The starting design was a nanobody (VHH) directed at small ubiquitin-related modifier (SUMO) from Lolium, and it lay across a strand and a helix of that target. All structures and binding outcomes described here were computed, not measured.

Target sequence: MSGVTSGGGGGDGRMNVKVKGQDGEEVFFRVKGSTRLKKLMNAYCDHKSMRANSFVFLFDGHRINGEQTPGELEMEEGDTIAAMLPQTGG

Starting nanobody: QVQLVESGGGLVQPGGSLRLSCAASGFTISRTNTGWFRQDPGKEREFVAALWYDGDLEAYADSVKGRFTISRDNAKNTLYLQMNNPKPEDTAVYYCARSKVGSGGELYGGELYWGQGTQVTVSS

The predicted pose of the binder on its target:
Amino acid sequence: MSGVTSGGGGGDGRMNVKVKGQDGEEVFFRVKGSTRLKKLMNAYCDHKSMRANSFVFLFDGHRINGEQTPGELEMEEGDTIAAMLPQTGG
Amino acid sequence: QVQLVESGGGLVQPGGSLRLSCAASGFTISRTNTGWFRQDPGKEREFVAALWYDGDLEAYADSVKGRFTISRDNAKNTLYLQMNNPKPEDTAVYYCARSKVGSGGELYGGELYWGQGTQVTVSS
Repeated sequence: MSGVTSGGGGGDGRMNVKVKGQDGEEVFFRVKGSTRLKKLMNAYCDHKSMRANSFVFLFDGHRINGEQTPGELEMEEGDTIAAMLPQTGG
Repeated sequence: QVQLVESGGGLVQPGGSLRLSCAASGFTISRTNTGWFRQDPGKEREFVAALWYDGDLEAYADSVKGRFTISRDNAKNTLYLQMNNPKPEDTAVYYCARSKVGSGGELYGGELYWGQGTQVTVSS
């Protein structure tokens, strides 16, 4: 059971996915195709100093939810997720 | 008590490389989300890179993507930033940071534990 588990990247086939906000800022993530997108979504919220669920995330024009994975969405290397503030009044 | 001590900064030529270290004490680095930020004098602190506690996610600012790599050595309780192909605009004081909360709200709420920083200067 001696697996090599290290924090930080490696040559394990992860893909680069970027998140682009309405302000034009992009954050690049390295994720596995099997990583639940909620981790990326929460990370983006934290980066913007906002609480979880502060943004609506879109891929290919469709809202994604946190239980989906890059593999399930058939994302490719370098794909973009758009982060949008909700249009509700509060 | 939580302590983060950065080292490894200095003068580097464009196109060279430099590795920053952040020695952590008072907590186990592999149980928290950690990252690197940088700041020019008179400007706001800028996100550089982050590494999630379980190693499943890394994040990078656009300005350093493909050039800098975040990593850690759990046995040494140390976070690293490998800076390849640095550019003059990478000149800054680099800070190691730890979120105050575990998983979930990484780099949460603007309240982080910070180190004292290490200066990196990329000369022309």

Residues are numbered sequentially along each chain, without an antibody numbering scheme. The binder's Glu58 in CDR2 and framework Tyr60 made backbone hydrogen bonds with Arg30 and Phe28 of the target strand. Nearby in CDR2, Leu57 rested against the target's Phe29, Val31 and Lys39, while Asp54 and Asp56 formed salt bridges with Lys39. CDR3 met the helix at the target's Asp46. Each candidate was built on the best design so far, called the current lead, and compared with it.

The first candidate, with Gly55Arg in CDR2 and Gly105Arg in CDR3, was predicted to bind about as tightly as the starting design. Position 55 hydrogen-bonded to the target's Arg14 through its backbone, which arginine could do as well as glycine. Position 105 made no steady contact in either form. The binder's Asp56 gained a hydrogen bond to the target's Thr35, but the lead stayed unchanged.

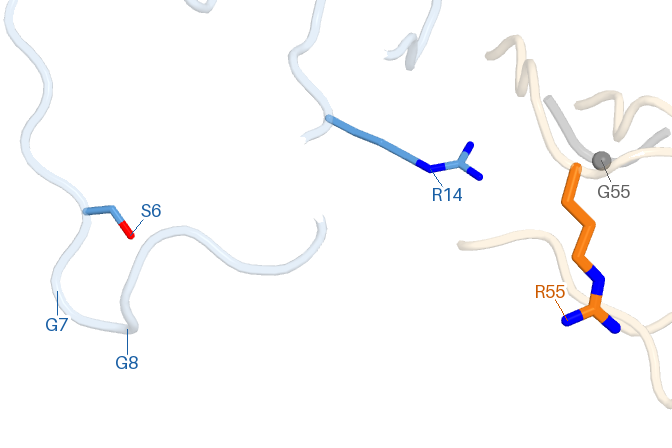
Gly55Arg near the target's Ser6, Gly7, Gly8 and Arg14, with the old side chain in gray, the new one in orange and target residues in blue. Only one of the repeated predictions is pictured each time, with dashes for its possible hydrogen bonds; some don't hold up in repeat predictions, and the text doesn't count them.

Glu106Asp and Tyr108Val, modeled together in CDR3, appeared to leave binding unaffected and were not kept. The shorter acid at 106 still sat against the like-charged Asp46 of the target. Valine retained the backbone hydrogen bond to Asp46 and packed against that residue and His47, so the local arrangement largely survived.

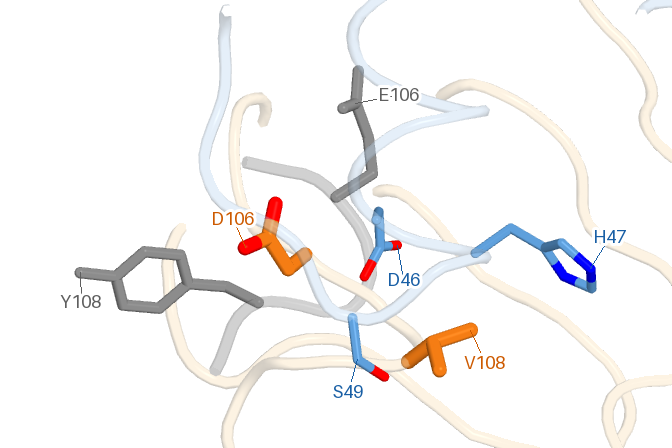
Tyr108Val and Glu106Asp beside the target's Asp46, His47 and Ser49, with the old binder laid onto the new pose.

Leu57Tyr in CDR2 made predicted binding far weaker. Leucine had nestled among the target's Phe29, Val31 and Lys39, whereas the tyrosine variant could not be placed reliably on the target. A rigid ring with a polar tip was probably too bulky for this largely hydrophobic niche.

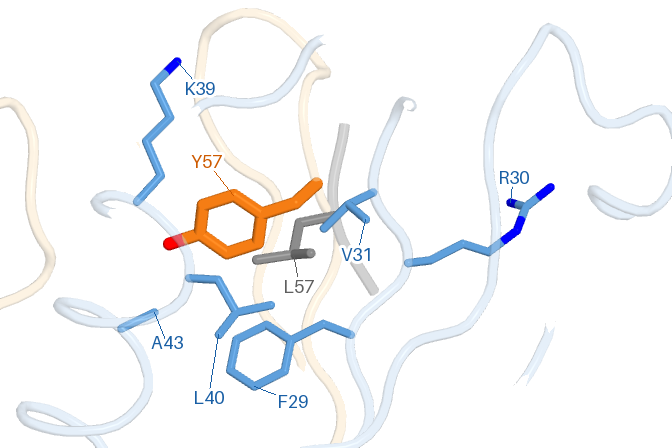
Leu57Tyr among the target's Phe29, Val31, Lys39, Leu40 and Ala43.

With Leu57Gln and Glu58Trp in CDR2, binding was expected to be severely compromised. No trustworthy binding arrangement emerged. Glutamine brought a polar amide to the hydrophobic site, and tryptophan removed the charge that had paired with the target's Arg30. Either swap could have been responsible.

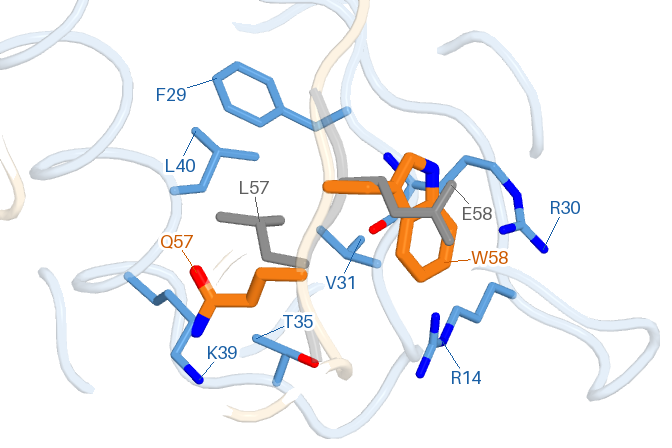
Leu57Gln and Glu58Trp near the target's Arg14, Phe29, Arg30, Val31 and Lys39, with the variant laid onto the earlier design's pose.

The candidate carrying Asp54Glu in CDR2 was computed to bind more strongly and became the current lead. Glutamate preserved the salt bridge to the target's Lys39. The binder's neighboring Asp56 gave up its salt bridge to Lys32 but gained a backbone hydrogen bond with it, a hydrogen bond to Thr35 and packing against Lys39. The extra methylene may have let the loop settle more comfortably while holding the same charge pair.

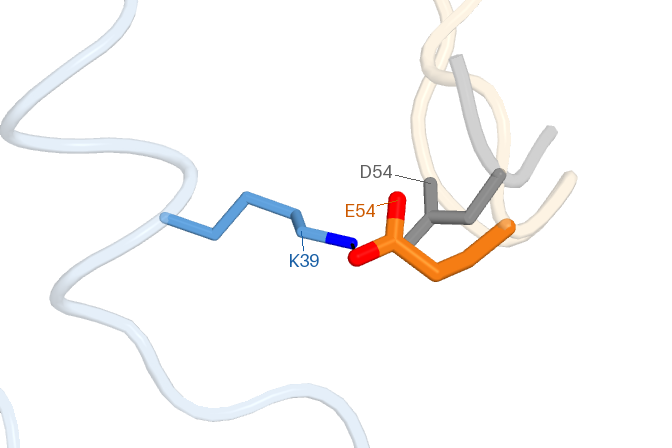
Asp54Glu beside the target's Lys39.

The Glu58Arg and Ala59Val variant, also altered in CDR2, was predicted to bind far less tightly. In the current lead, Glu58 formed salt bridges with the target's Arg14 and Arg30, and Ala59 touched Phe29. The variant found no convincing placement. Putting a positive charge beside those arginines was a likely cause, although valine might also have crowded Phe29.

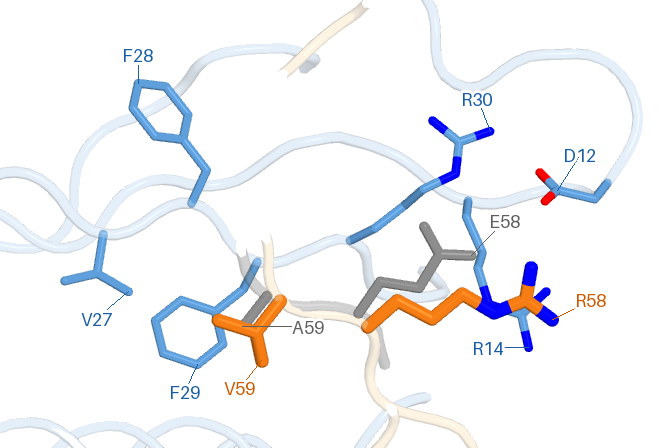
Glu58Arg and Ala59Val near the target's Arg14, Phe28, Phe29 and Arg30.

Gly102Tyr and Ser103Asp in CDR3 appeared to enhance modeled binding, and both were carried forward. Neither position touched the target steadily before or after. Backbone hydrogen bonds were even lost, from the binder's Asp56 to the target's Lys32 and from its Gly109 to Asp46. The contacts did not explain the gain.

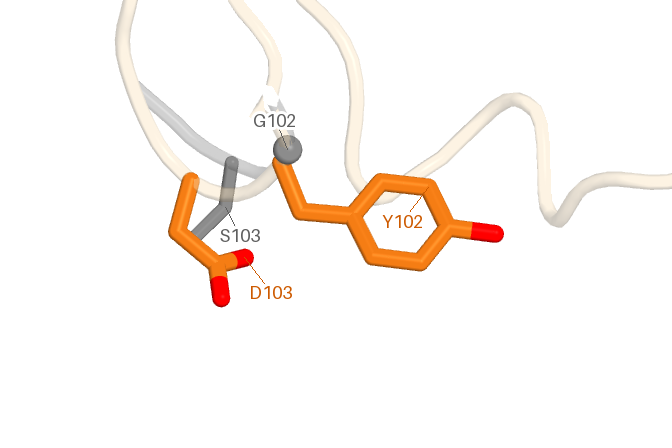
Gly102Tyr and Ser103Asp, with no target residue close enough to be drawn.

Val101Phe in CDR3 made predicted binding essentially no different and was set aside. Like valine, the larger ring had no lasting contact with the target. The binder's Gly109 recovered its backbone hydrogen bond to the target's Asp46, without evident benefit.

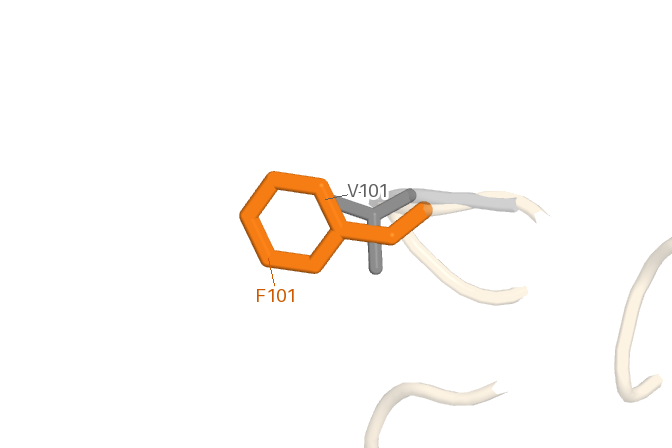
Val101Phe, with no target residue near enough to be shown.

Making Gly55Asp and Asp56Ser in CDR2 was expected to compromise binding. The positions traded roles: Asp55 took over the salt bridge and packing with the target's Lys39, while Ser56 supplied the backbone hydrogen bond to Arg14. The binder shifted, however, and its Trp52 no longer rested on Lys39. The acid's position in the loop seemed to matter as well as its presence.

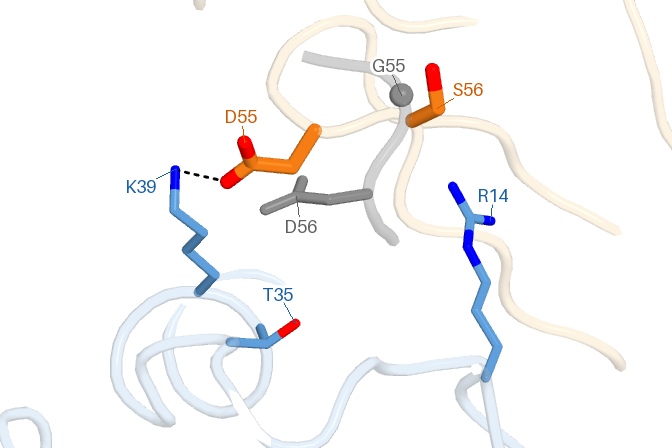
Asp56Ser and Gly55Asp near the target's Arg14, Thr35 and Lys39.

The candidate with Leu107Asp in CDR3 was computed to bind much more weakly. Leucine's backbone had hydrogen-bonded to the target's Asp46, but aspartate held no steady contact. The binder moved, and its Glu106 also left Asp46. Repulsion from an added carboxylate plausibly pushed the loop off the helix.

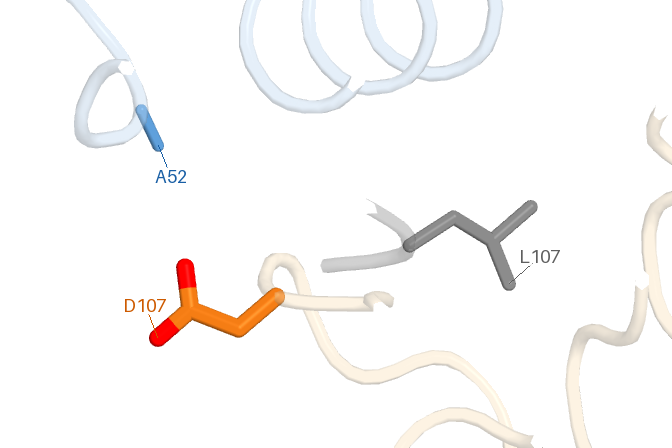
Leu107Asp near the target's Ala52, with the old binder laid onto the new pose.

The variant combining Glu58Asn in CDR2 with Tyr108Lys in CDR3 was predicted to bind far less tightly than the current lead. It could not be positioned with confidence. Neutral asparagine could not replace the salt bridges to the target's Arg14 and Arg30, and lysine removed a ring that had lain against Asp46 and His47. Their separate effects were unresolved.

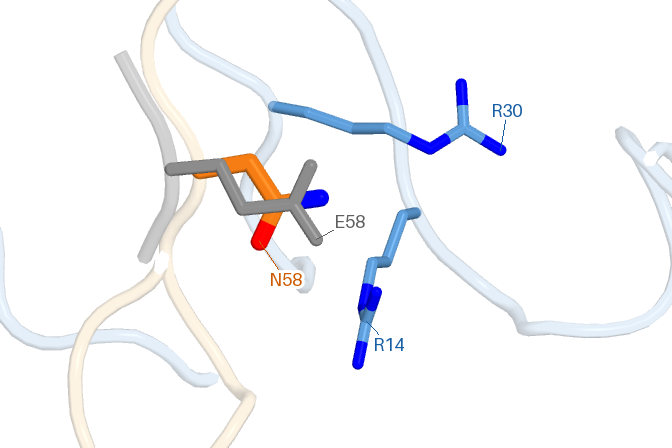
Glu58Asn beside the target's Arg14 and Arg30.

Ala50Pro in CDR2 and Leu107Tyr in CDR3 appeared to impair modeled binding. Tyrosine only grazed the target's Asp46, losing leucine's backbone hydrogen bond, and the binder's Glu106 stopped packing there. New contacts elsewhere, including one between framework Phe47 and the target's Val27, did not compensate. Position 50 stayed clear of the target, though proline could have strained the binder's backbone.

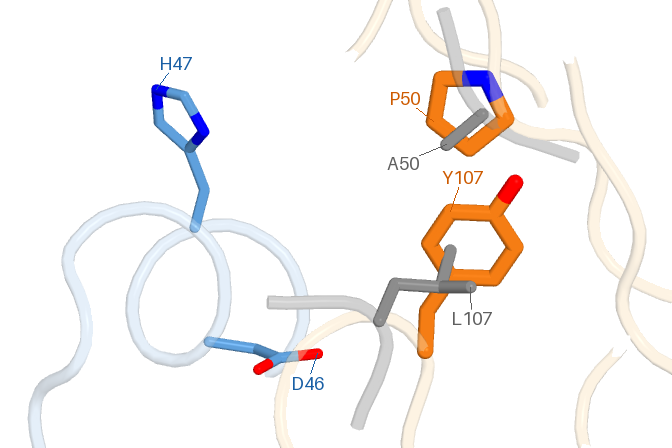
Leu107Tyr and Ala50Pro, shown with the target's Asp46 and His47.

Glu106Gly in CDR3 left predicted binding about the same and was not adopted. Glycine removed the like-charge encounter with the target's Asp46 but also nearly all the packing against it. The two effects may have canceled, or both may have been small.

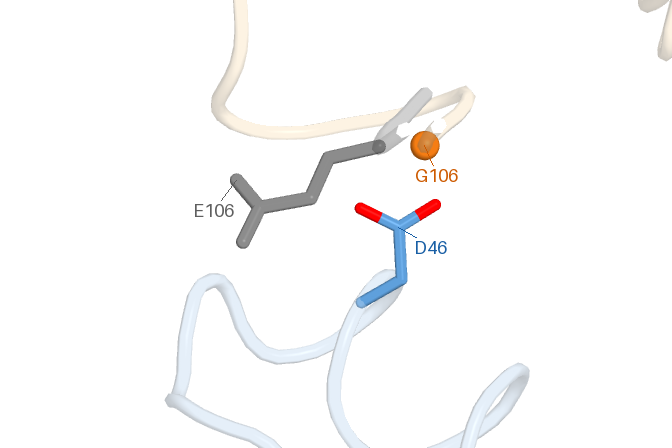
Glu106Gly beside the target's Asp46.

With Glu54Asp in CDR2 and Tyr108Leu in CDR3, binding was expected to suffer. Aspartate still paired with the target's Lys39, and leucine kept the backbone hydrogen bond to Asp46, but tyrosine's packing on Asp46 and His47 disappeared. The binder's Trp52 also lost touch with the target's Ala43, while its Asp56 regained the Lys32 salt bridge. The result agreed with the earlier preference for glutamate at 54, although leucine may have contributed.

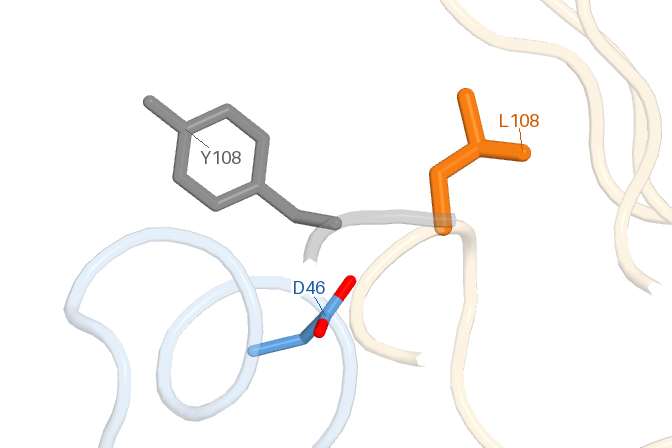
Tyr108Leu near the target's Asp46, with the old binder laid onto the new pose.

The candidate with Leu57Met in CDR2 and Leu107Thr in CDR3 was computed to bind more strongly and became the current lead. Methionine kept leucine's contacts with the target's Phe29, Val31 and Lys39 and also reached Leu40, as suits a long, flexible nonpolar chain. Threonine retained the backbone hydrogen bond to Asp46 and added one through its hydroxyl. The binder's Asp56 and Glu106 lost some packing. Either swap, or both, could have supplied the gain.

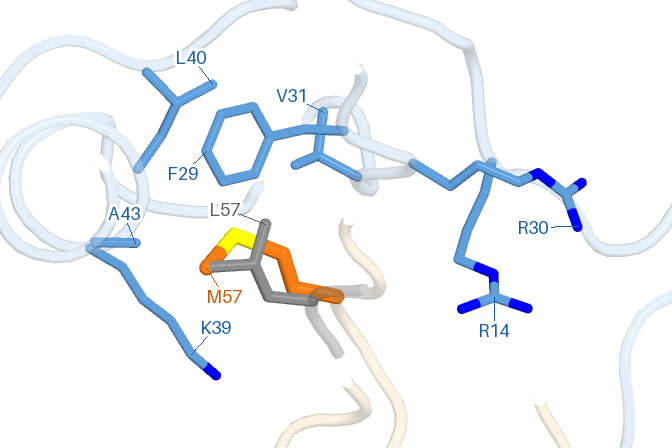
Leu57Met among the target's Phe29, Val31, Lys39, Leu40 and Ala43.

The variant with Glu54Tyr in CDR2 and Tyr108Lys in CDR3 was predicted to bind less tightly. Tyr54 leaned on the target's Lys39 without a salt bridge, and the binder's Trp52 lost Lys39 while gaining Phe29. Tyr108 had hydrogen-bonded to Asp46 and the backbone of Ala43 and packed on His47, whereas lysine made no lasting contact. Losses at both sites probably mattered.

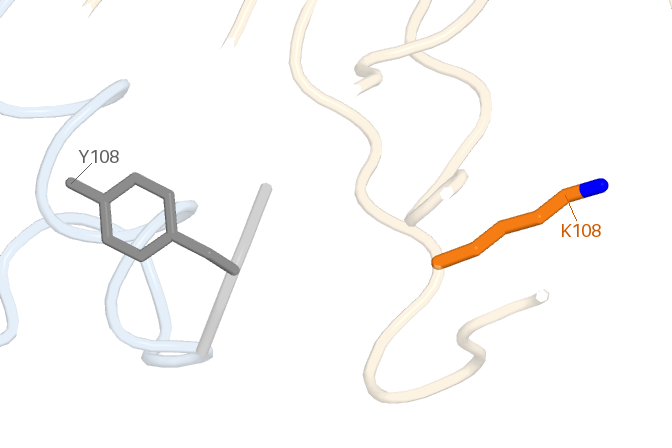
Tyr108Lys, with the old binder laid onto the new pose and no target residue close enough to be drawn.

Glu54Ser in CDR2 and Thr107Arg in CDR3 appeared to impair modeled binding. Serine offered the target's Lys39 a hydrogen bond in place of a salt bridge. Arginine formed a salt bridge with Asp46 and packed against it and Asn42, but threonine's hydrogen bonds were gone. The new charge pair apparently could not offset what the two swaps removed.

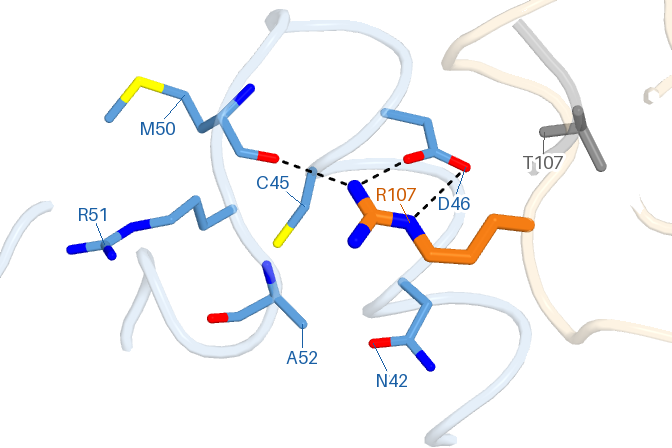
Thr107Arg near the target's Asn42, Cys45, Asp46 and Arg51, with the old binder laid onto the new pose.

The best design overall therefore carried Asp54Glu, Leu57Met, Gly102Tyr, Ser103Asp and Leu107Thr. It was predicted to bind far better than the starting nanobody, with moderate confidence in the modeled interface.

Final nanobody: QVQLVESGGGLVQPGGSLRLSCAASGFTISRTNTGWFRQDPGKEREFVAALWYEGDMEAYADSVKGRFTISRDNAKNTLYLQMNNPKPEDTAVYYCARSKVYDGGETYGGELYWGQGTQVTVSS

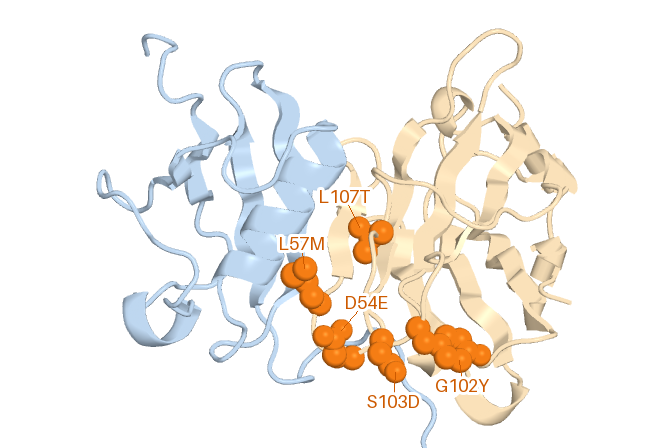
The whole final complex, with the target in pale blue, the binder in pale orange and side chains that differ from the start as orange spheres.

For this target, the predictions favored an acidic CDR2 surrounding a nonpolar anchor. The binder's position 54 did best as glutamate, joining Asp56 at the target's Lys39, with Trp52 packed alongside. Position 57 suited leucine or methionine against the target's Phe29 and Val31, while tyrosine there was strongly disfavored. Glu58 faced the target's Arg14 and Arg30 and shared the backbone pairing along the strand with Tyr60. Every candidate that replaced Glu58 fared far worse, though each carried a second swap.

In CDR3, the predictions favored keeping the binder's backbone hydrogen-bonded to the target's Asp46. The best arrangement had a small, neutral hydrogen-bond donor, threonine, at 107 and a side chain at 108 that packed against the target's His47, as tyrosine did. Positions 101 and 106 tolerated change, and Tyr102 with Asp103 helped for reasons the contacts did not reveal. The models argued against an acid at 107 and, less conclusively, against moving the acid from 56 to 55, losing the charge at 54, or placing lysine at 108.